# Interface replacements in an antibody Fv designed against SdhE

## The starting interface

The starting design is a 230-residue antibody Fv, modelled with loops from both chains against a largely helical surface of the bacterial FAD assembly factor SdhE. All structures and binding outcomes described here are computational estimates, and none has been measured.

Target sequence: MTGTTRSSAGLDARRRRILYRSWHRGTREMDLLMGRFADKLIADMSDEDVADFEQLIEVEDPDLFGWLASGIPAPEYDTPIFHRFRQFQMSGEGVPDL

Starting design: VH: EVQLQQFGAELVKPGASVKISCKASGYTFTVYIIDWVKQSHGKSLEWIGDINTLEGDTVYNQKFKGKATLTVDKSSSTAYMELRSLTSEDTAIYYCARLFFMKMDHWGQGTSVTVSS VL: DIVMTQSPSSLSVSAGEKVTMSCKSSQSLQYSKYKFFTLAWYQQKPGQPPKLLISGGDIRESGVPDRFTGSGSGTDFTLTISSVQAEDLAVYYCQNGYEGSTTFGAGTKLELK

A model of the two together, with the target as the first chain:
């Protein structure tokens, strides 16, 4: 069960794998939160953002929930893509214009 | 603005069923889990269950299995709860709420269900 | 199931006084390796739905006055109102919520003398 509402057509293999992992987290809430973010942004992420996001999706859900709530991730995850992910969730879906 | 709209009152007979609606607006409905909560008069809050608004799968408090059925209509951004085989113990206010980071950040106004013979 | 125990069941105080209420869980609410707890506090005024005040044990939600402070860790949590106002008359509920398991305390009713 993918959960995604976007086609993976036109995505390279790395981005397809990231999109899949974003929807298959282990908690239903994080599947929705991260999956929706990836659906909207994965195609438009820079290579640097993709690398940072790829690292972020490997973090266990309880730690992600804590970081999202506090706004203070562990130092190696304190990246523009983490803060963009959090802002997306706090605004209901909005990502500031880049 | 995030809103969950519920309608105020249902008067029903014992043994009947009732279906309560919760219409969401101001956010993307399918991104958030919807929780349902019971509050009997003068009593605490009881979690009934939740529903994944994208996939429709549910988790129920064991106490409410067989009593409550949760569904969604994605096209109208509406969650539903059906309560069956009503008794006087089901008389309560029923809230829907949006789950966000493991807490209920927005609540409907509640639907008062009164079961009267 | 995690049991949430609130005390006292009610408080009657004068405006301007400091109040403290307790919420204890039957097991730790720390699921993260970091200091984040699955504990929330809600305020319910007469005739209204509950309103989220505090998340994560101590994170004040937007728009909640500074007089509300959440504290505690593990199994023991406290909500403090530093100077009670008339609009604070409500029942306060604590809640544990983690993936498919949600429980509320019985509430603490705050009344003004």
């Amino acid at each position: 069960m993918t959960g995604t509402t976007r086609s993976s057509a036109g995505l390279d293999a790395r981005r397809r794998r990231i999109l899949y992992r974003s929807w298959h987290r282990g908690t239903r809430e994080m599947d929705l939160l991260m999956g929706r973010f990836a659906d909207k942004l994965i195609a438009d992420m820079s290579d640097e953002d993709v690398a940072d996001f790829e690292q972020l999706i490997e973090v266990e859900d309880p730690d992600l929930f804590g970081w999202l709530a506090s706004g203070i991730p562990a130092p190696e995850y304190d990246t523009p893509i983490f803060h963009r992910f959090r802002q997306f969730q706090m605004s209901g879906e909005g990502v500031p214009d880049l | 603005e995030v809103q969950l709209q519920q309608f105020g009152a249902e008067l029903v007979k014992p043994g009947a069923s009732v279906k309560i609606s919760c219409k969401a607006s101001g956010y993307t409905f399918t991104v958030y889990i919807i929780d349902w909560v019971k509050q009997s008069h003068g009593k605490s809050l009881e979690w009934i269950g939740d529903i994944n608004t994208l996939e429709g799968d549910t988790v129920y408090n064991q106490k409410f299995k067989g009593k409550a059925t949760l569904t969604v209509d994605k096209s109208s951004s509406t969650a539903y709860m059906e309560l069956r085989s009503l008794t006087s113990e089901d008389t309560a206010i029923y809230y829907c709420a949006r789950l966000f980071f493991m807490k209920m950040d927005h609540w409907g106004q509640g639907t008062s269900v009164t079961v009267s013979s | 199931d995690i049991v949430m125990t609130q005390s006292p069941s009610s408080l009657s105080v004068s405006a301007g006084e400091k109040v403290t209420m307790s919420c204890k869980s039957s097991q730790s609410l720390q699921y993260s390796k970091y200091k984040f707890f699955t504990l929330a506090w809600y305020q319910q005024k007469p005739g209204q739905p509950p309103k989220l005040l505090i998340s994560g044990g101590d994170i004040r939600e937007s728009g909640v006055p500074d007089r509300f402070t959440g504290s505690g860790s593990g199994t023991d949590f406290t909500l403090t109102i530093s100077s009670v106002q008339a609009e604070d008359l409500a029942v306060y509920y604590c809640q544990n919520g983690y993936e498919g398991s949600t429980t509320f305390g019985a509430g603490t009713k705050l009344e003004l003398k």

Residues are numbered sequentially along each chain, without an antibody numbering scheme. Target R28 forms salt bridges with heavy-chain D50 and D57 and light-chain E99. Its neighbour, target E29, hydrogen-bonds to the CDR-H3 backbone at heavy-chain F101 and M102, whose side chains lie against a mostly hydrophobic patch that includes target L33, F65, L68 and A69. CDR-L1 follows the target helix from P62 to A69, while heavy-chain V31 and L54 meet target R36 and W23, respectively.

Each round modifies the best design so far, called the reference, and is compared with it.

## CDR-H3 and the adjoining light-chain surface

Round 1 introduces heavy-chain L99F in CDR-H3, and predicted binding is much weaker. Leucine rests against target E29 in the reference, whereas the variant cannot be placed reliably on the target. A plausible reading is that the larger, rigid ring does not fit so close to the hydrogen bonds between E29 and the loop. Leucine stays.

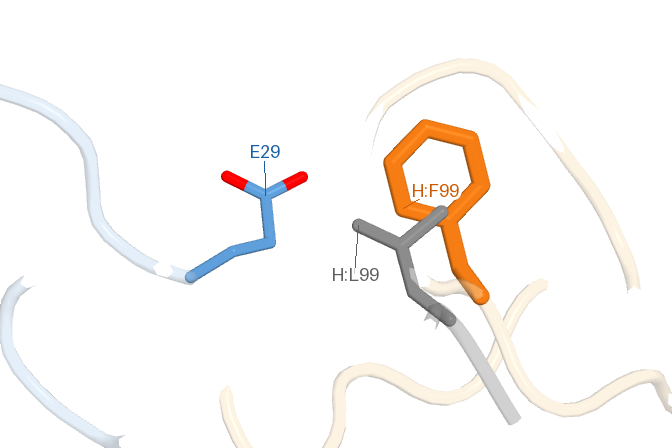
Heavy-chain L99F beside target E29, with the old side chain in gray, the new one in orange and the target in blue. Here and below, any dashes link polar atoms that lie close in one sampled model; some don't hold up in repeat predictions, and the text doesn't count them.

In round 2, heavy-chain M102L leaves predicted binding about the same. Leucine preserves both the backbone hydrogen bond to target E29 and the packing against target F65, as is reasonable for a hydrophobic residue of similar size. The replacement is not adopted in this round.

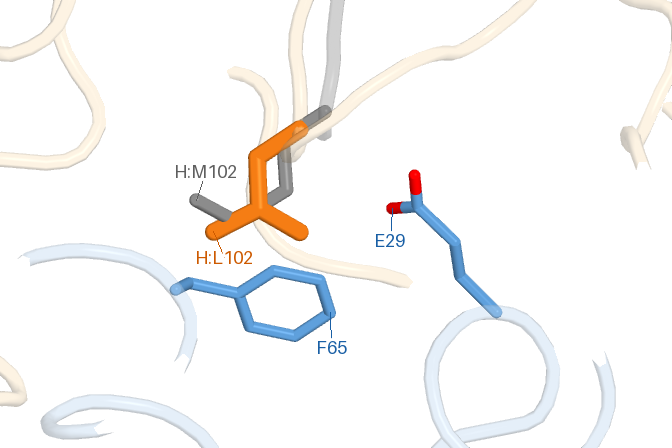
Heavy-chain M102L with target E29 and F65.

Light-chain F36Y, in CDR-L1, also has little effect on predicted binding in round 3. Tyrosine still lies against target G66 and A69 but loses target F65, while light-chain Y98 picks up target T27. The site appears to tolerate the added hydroxyl without benefiting from it, and phenylalanine is retained.

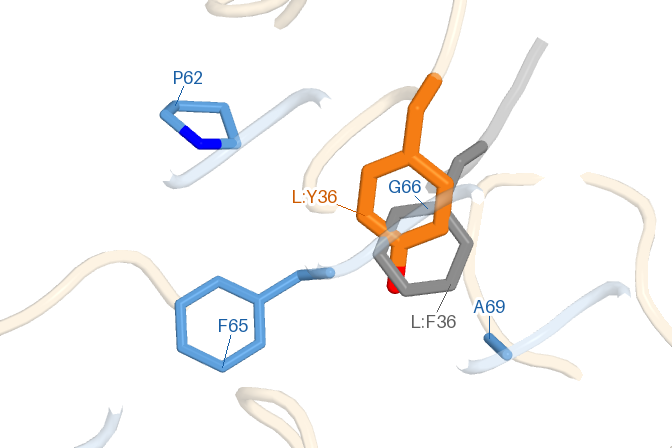
Light-chain F36Y with target P62, F65, G66 and A69.

## The surface around target R28, E29 and R36

Round 4 combines heavy-chain Y32N and D50E with light-chain E99F, giving much weaker predicted binding. In the reference, heavy-chain Y32 only grazes the target, but both acidic residues form salt bridges with target R28. Light-chain E99 also hydrogen-bonds to the backbone of that arginine and packs against target T27. The variant has no dependable pose. Removing one carboxylate and lengthening the side chain that carries the other probably disrupts the pairing with R28, although no replacement is tested alone. All three are discarded.

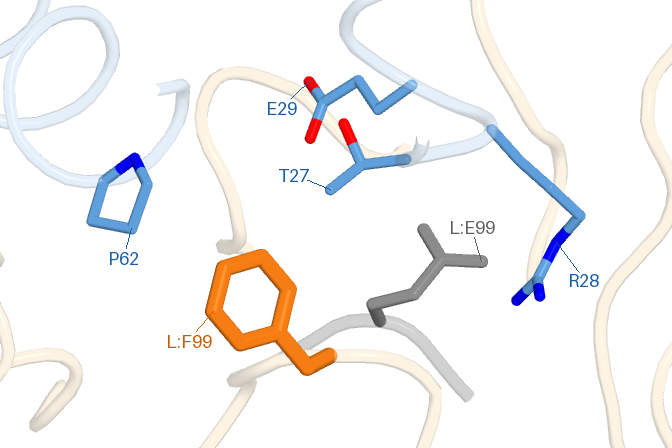
Light-chain E99F with target T27, R28, E29 and P62.

With heavy-chain L54E in round 5, predicted binding is weaker. This CDR-H2 leucine sits against target G3, W23 and L32, whereas glutamate gives up those contacts and only brushes target R36. Elsewhere, light-chain Y34 gains a backbone hydrogen bond to target D63, and light-chain Y98 loses target P62. A charged group seems a poor match for the nonpolar patch, and it forms no compensating salt bridge with the nearby arginine. The reference is unchanged.

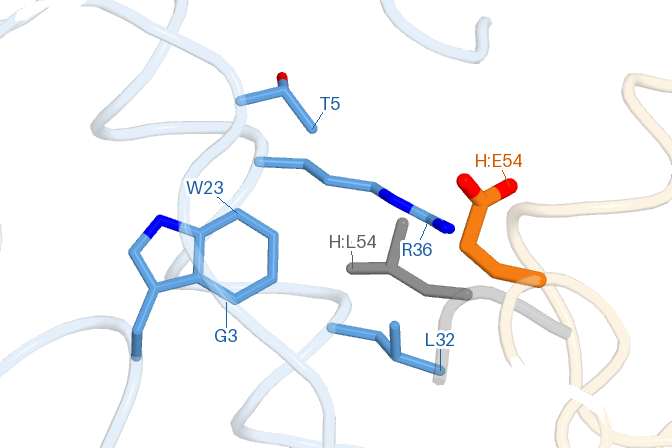
Heavy-chain L54E with target G3, T5, W23, L32 and R36.

Round 6 changes CDR-H3 through heavy-chain F100R, F101V and M102P. Predicted binding is far weaker, and no reliable complex emerges. Both original phenylalanines contact target Q89 and M90, with heavy-chain F101 also reaching target L33, L68 and A69. Arginine brings charge to this surface, valine reduces bulk, and proline lacks the backbone NH needed to donate a hydrogen bond to target E29. Their effects cannot be separated here, and the set is dropped.

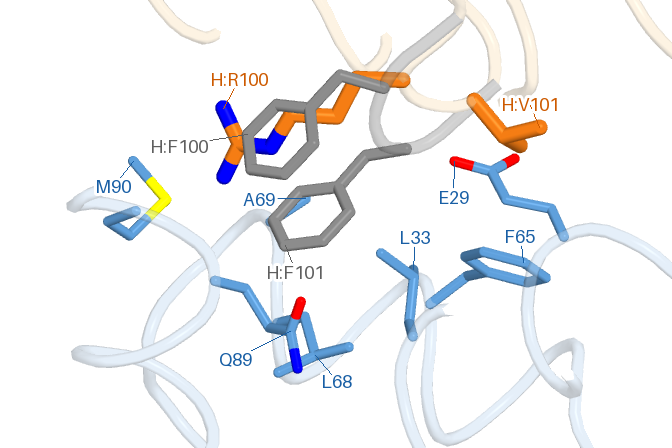
Heavy-chain F101V and F100R, laid onto the earlier design's pose, with target E29, L33, F65, L68, A69, Q89 and M90.

Heavy-chain V31G, in CDR-H1, makes predicted binding stronger in round 7. Valine presses against target R36, while glycine only skims target L32 and R36. Light-chain Y98 also gains contact with target T27. Because local contact decreases, the benefit may come from relieved crowding or from the wider range of backbone shapes open to glycine. This variant becomes the reference.

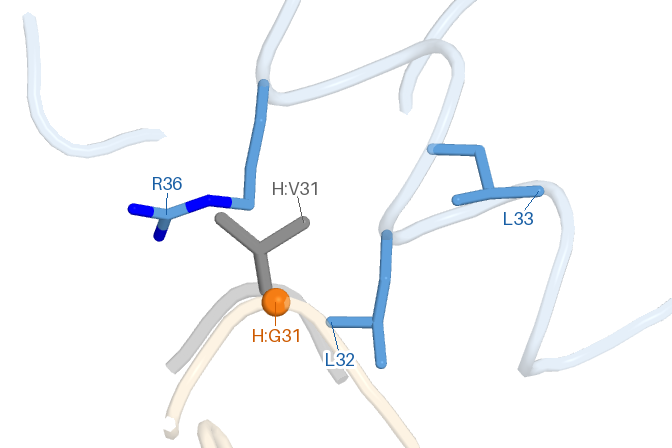
Heavy-chain V31G with target L32, L33 and R36.

Round 8 places heavy-chain G31P at the same position and yields weaker predicted binding. Proline packs against target L32 and R36, and heavy-chain Y32, heavy-chain I33 and light-chain S32 gain contacts with target L33, L32 and E60, respectively. However, heavy-chain L54 loses target G3 and W23, and light-chain I59 loses target A69. Since both valine and proline trail glycine, filling this space may compromise the fit elsewhere. Glycine is kept.

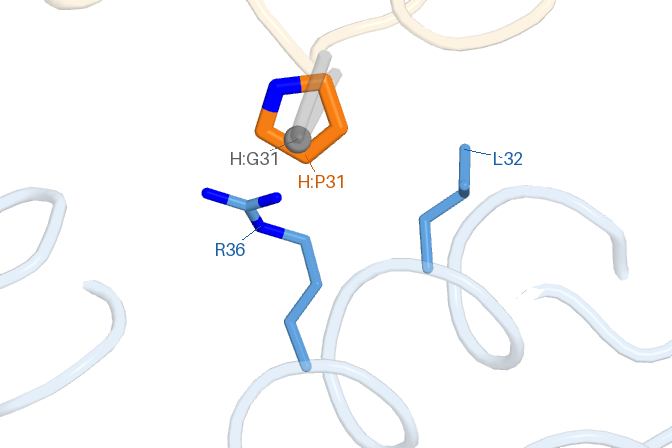
Heavy-chain G31P with target L32 and R36.

## CDR-L1 and CDR-H3 around the target F65 helix

In round 9, light-chain Y34M leads to much weaker predicted binding. The tyrosine lies against target D63, W67 and A74, and the methionine variant has no trustworthy placement. A flexible side chain may substitute poorly for that ring, but the contacts do not explain the size of the loss. The replacement is rejected.

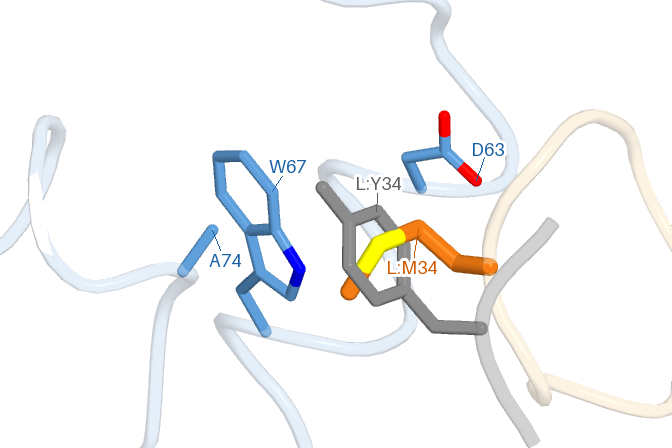
Light-chain Y34M with target D63, W67 and A74.

Round 10 tests heavy-chain L99N, for which predicted binding is far weaker. Asparagine is close to leucine in size but polar, and the variant finds no convincing pose. Together with the phenylalanine result, this suggests that the space beside target E29 requires both nonpolar character and a leucine-like shape. Leucine again stays.

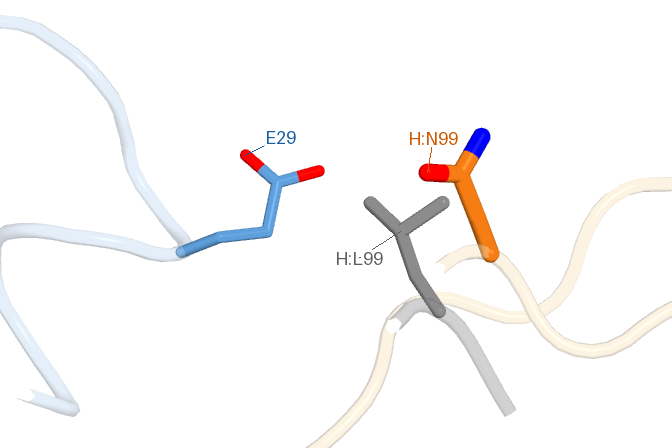
Heavy-chain L99N beside target E29.

Heavy-chain M102L returns in round 11, and predicted binding is now stronger. Like methionine, leucine makes the backbone hydrogen bond to target E29 and touches target F65, so the contacts do not account for the gain. The background differs from round 2 only by heavy-chain V31G, which suggests that the value of a conservative replacement can depend on a neighbouring loop. The new reference carries both changes.

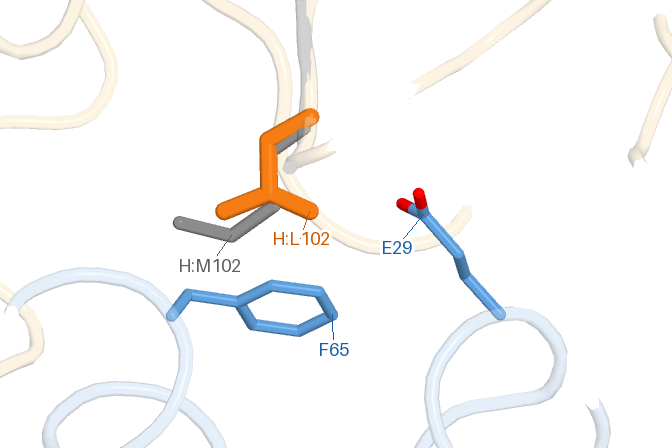
Heavy-chain M102L next to target E29 and F65.

Round 12 introduces light-chain Y34V, with weaker predicted binding as the result. Valine keeps target W67 and adds G66 but no longer reaches D63 or A74. Light-chain Y98 also loses target T27 and P62. The short, branched side chain may alter how the light chain sits on the helix, and it is not carried forward.

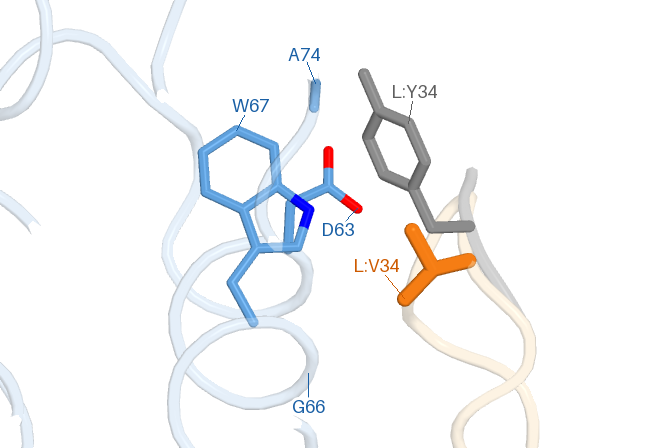
Light-chain Y34V with target D63, G66, W67 and A74.

After light-chain T38Y in round 13, predicted binding is essentially unchanged. Threonine makes no consistent contact with the target, whereas tyrosine reaches target P62. At the same time, light-chain Y98 loses target P62 and T27, so the new ring appears to trade one contact for others. The reference keeps threonine.

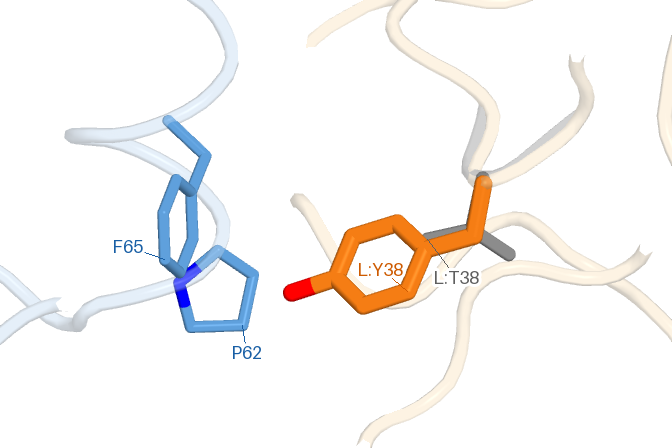
Light-chain T38Y with target P62 and F65.

Light-chain F36L gives much weaker predicted binding in round 14. The reference phenylalanine covers target F65 and G66, and the leucine variant cannot be positioned with confidence. Glycine leaves a shallow patch on a helix that a flat ring can cover well. Tyrosine is tolerated here while leucine is not, so aromatic shape seems to matter more than hydrophobicity alone. Phenylalanine remains.

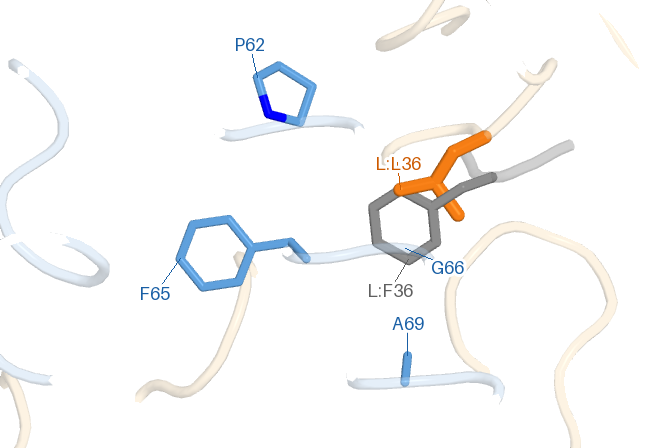
Light-chain F36L with target P62, F65, G66 and A69.

## CDR-H1 and the helix-facing loops

Round 15 joins heavy-chain G26R with light-chain K33Y and I59E, and predicted binding is far weaker. In the reference, heavy-chain G26 lies at the fringe near target E93. Light-chain K33 contacts target D63 through packing and a backbone hydrogen bond, and light-chain I59, in CDR-L2, rests on target A69 and S70. The variant's pose is unresolved. Losing a positive charge near D63, placing an acid against A69 or restricting a glycine backbone could each contribute. None of these replacements is kept.

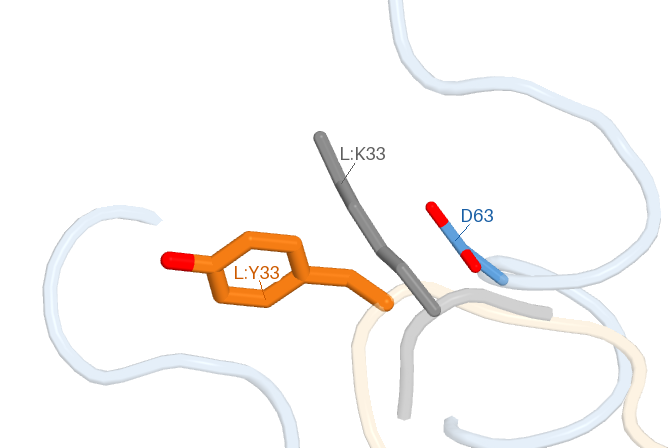
Light-chain K33Y, laid onto the earlier design's pose, beside target D63.

Round 16 combines heavy-chain Y32L and F101V with light-chain Y34N, and predicted binding is stronger. Heavy-chain position 32 gives up a hydrogen bond to the backbone of target G92 for glancing contact with target L32, L33 and V95. Heavy-chain V101 keeps the backbone hydrogen bond to target E29 and the packing against L68 and A69, adds F65, and releases L33, Q89 and M90. Light-chain N34 retains only target W67.

Nearby, heavy-chain F100 takes over target L33, and heavy-chain T28 gains packing and a hydrogen bond with target R36. The smaller side chains may let the loops settle differently, but no single replacement can be credited. All three are carried forward.

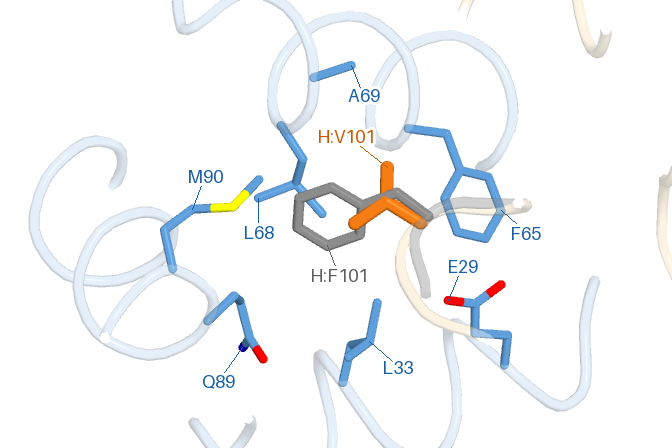
Heavy-chain F101V with target E29, L33, F65, L68, A69, Q89 and M90.

## The resulting interface

The best design overall comes from round 16 and carries heavy-chain V31G, Y32L, F101V and M102L with light-chain Y34N. Its predicted binding is much stronger than that of the starting design, and its interface is modelled with confidence.

Final design: VH: EVQLQQFGAELVKPGASVKISCKASGYTFTGLIIDWVKQSHGKSLEWIGDINTLEGDTVYNQKFKGKATLTVDKSSSTAYMELRSLTSEDTAIYYCARLFVLKMDHWGQGTSVTVSS VL: DIVMTQSPSSLSVSAGEKVTMSCKSSQSLQYSKNKFFTLAWYQQKPGQPPKLLISGGDIRESGVPDRFTGSGSGTDFTLTISSVQAEDLAVYYCQNGYEGSTTFGAGTKLELK

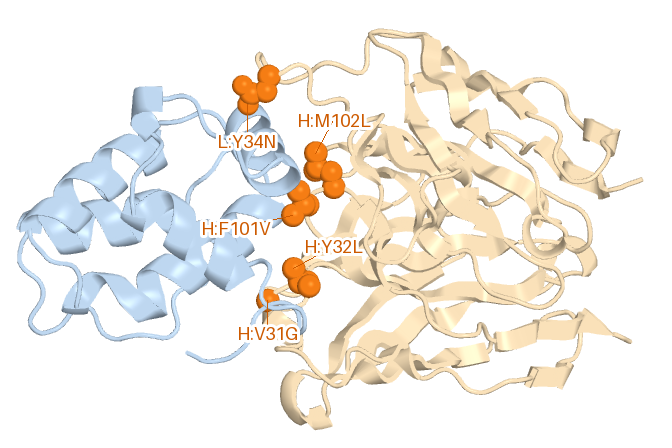
The whole final complex, with the target in pale blue, the binder in pale orange and the side chains that differ from the start as orange spheres.

## What SdhE wants from a binder

The predictions favor a polar centre flanked by close-fitting nonpolar side chains. At the centre, acidic heavy-chain D50 and light-chain E99 pair with target R28, while the backbone of heavy-chain positions 101 and 102 hydrogen-bonds to target E29. Around it, the preferred residues are leucine at heavy-chain 54 against target W23 and L32, leucine at heavy-chain 99 beside target E29, and an aromatic ring at light-chain 36 over target G66. Heavy-chain F100, V101 and L102 cover the hydrophobic patch spanning target L33, F65, L68, A69 and M90.

More contact is not always favored. Glycine does best among the residues tried at heavy-chain 31, and leucine at heavy-chain 102 shows an advantage only with that glycine present. Light-chain 34 follows no simple size rule: methionine and valine fall behind tyrosine, yet asparagine is accommodated alongside heavy-chain Y32L and F101V.

The predictions argue against an acid at heavy-chain 54, a bulky or polar residue at heavy-chain 99, proline at heavy-chain 31 and loss of the ring at light-chain 36. On the less direct evidence of combined replacements, they also discourage disturbing the acids around target R28 or the CDR-H3 backbone that meets target E29.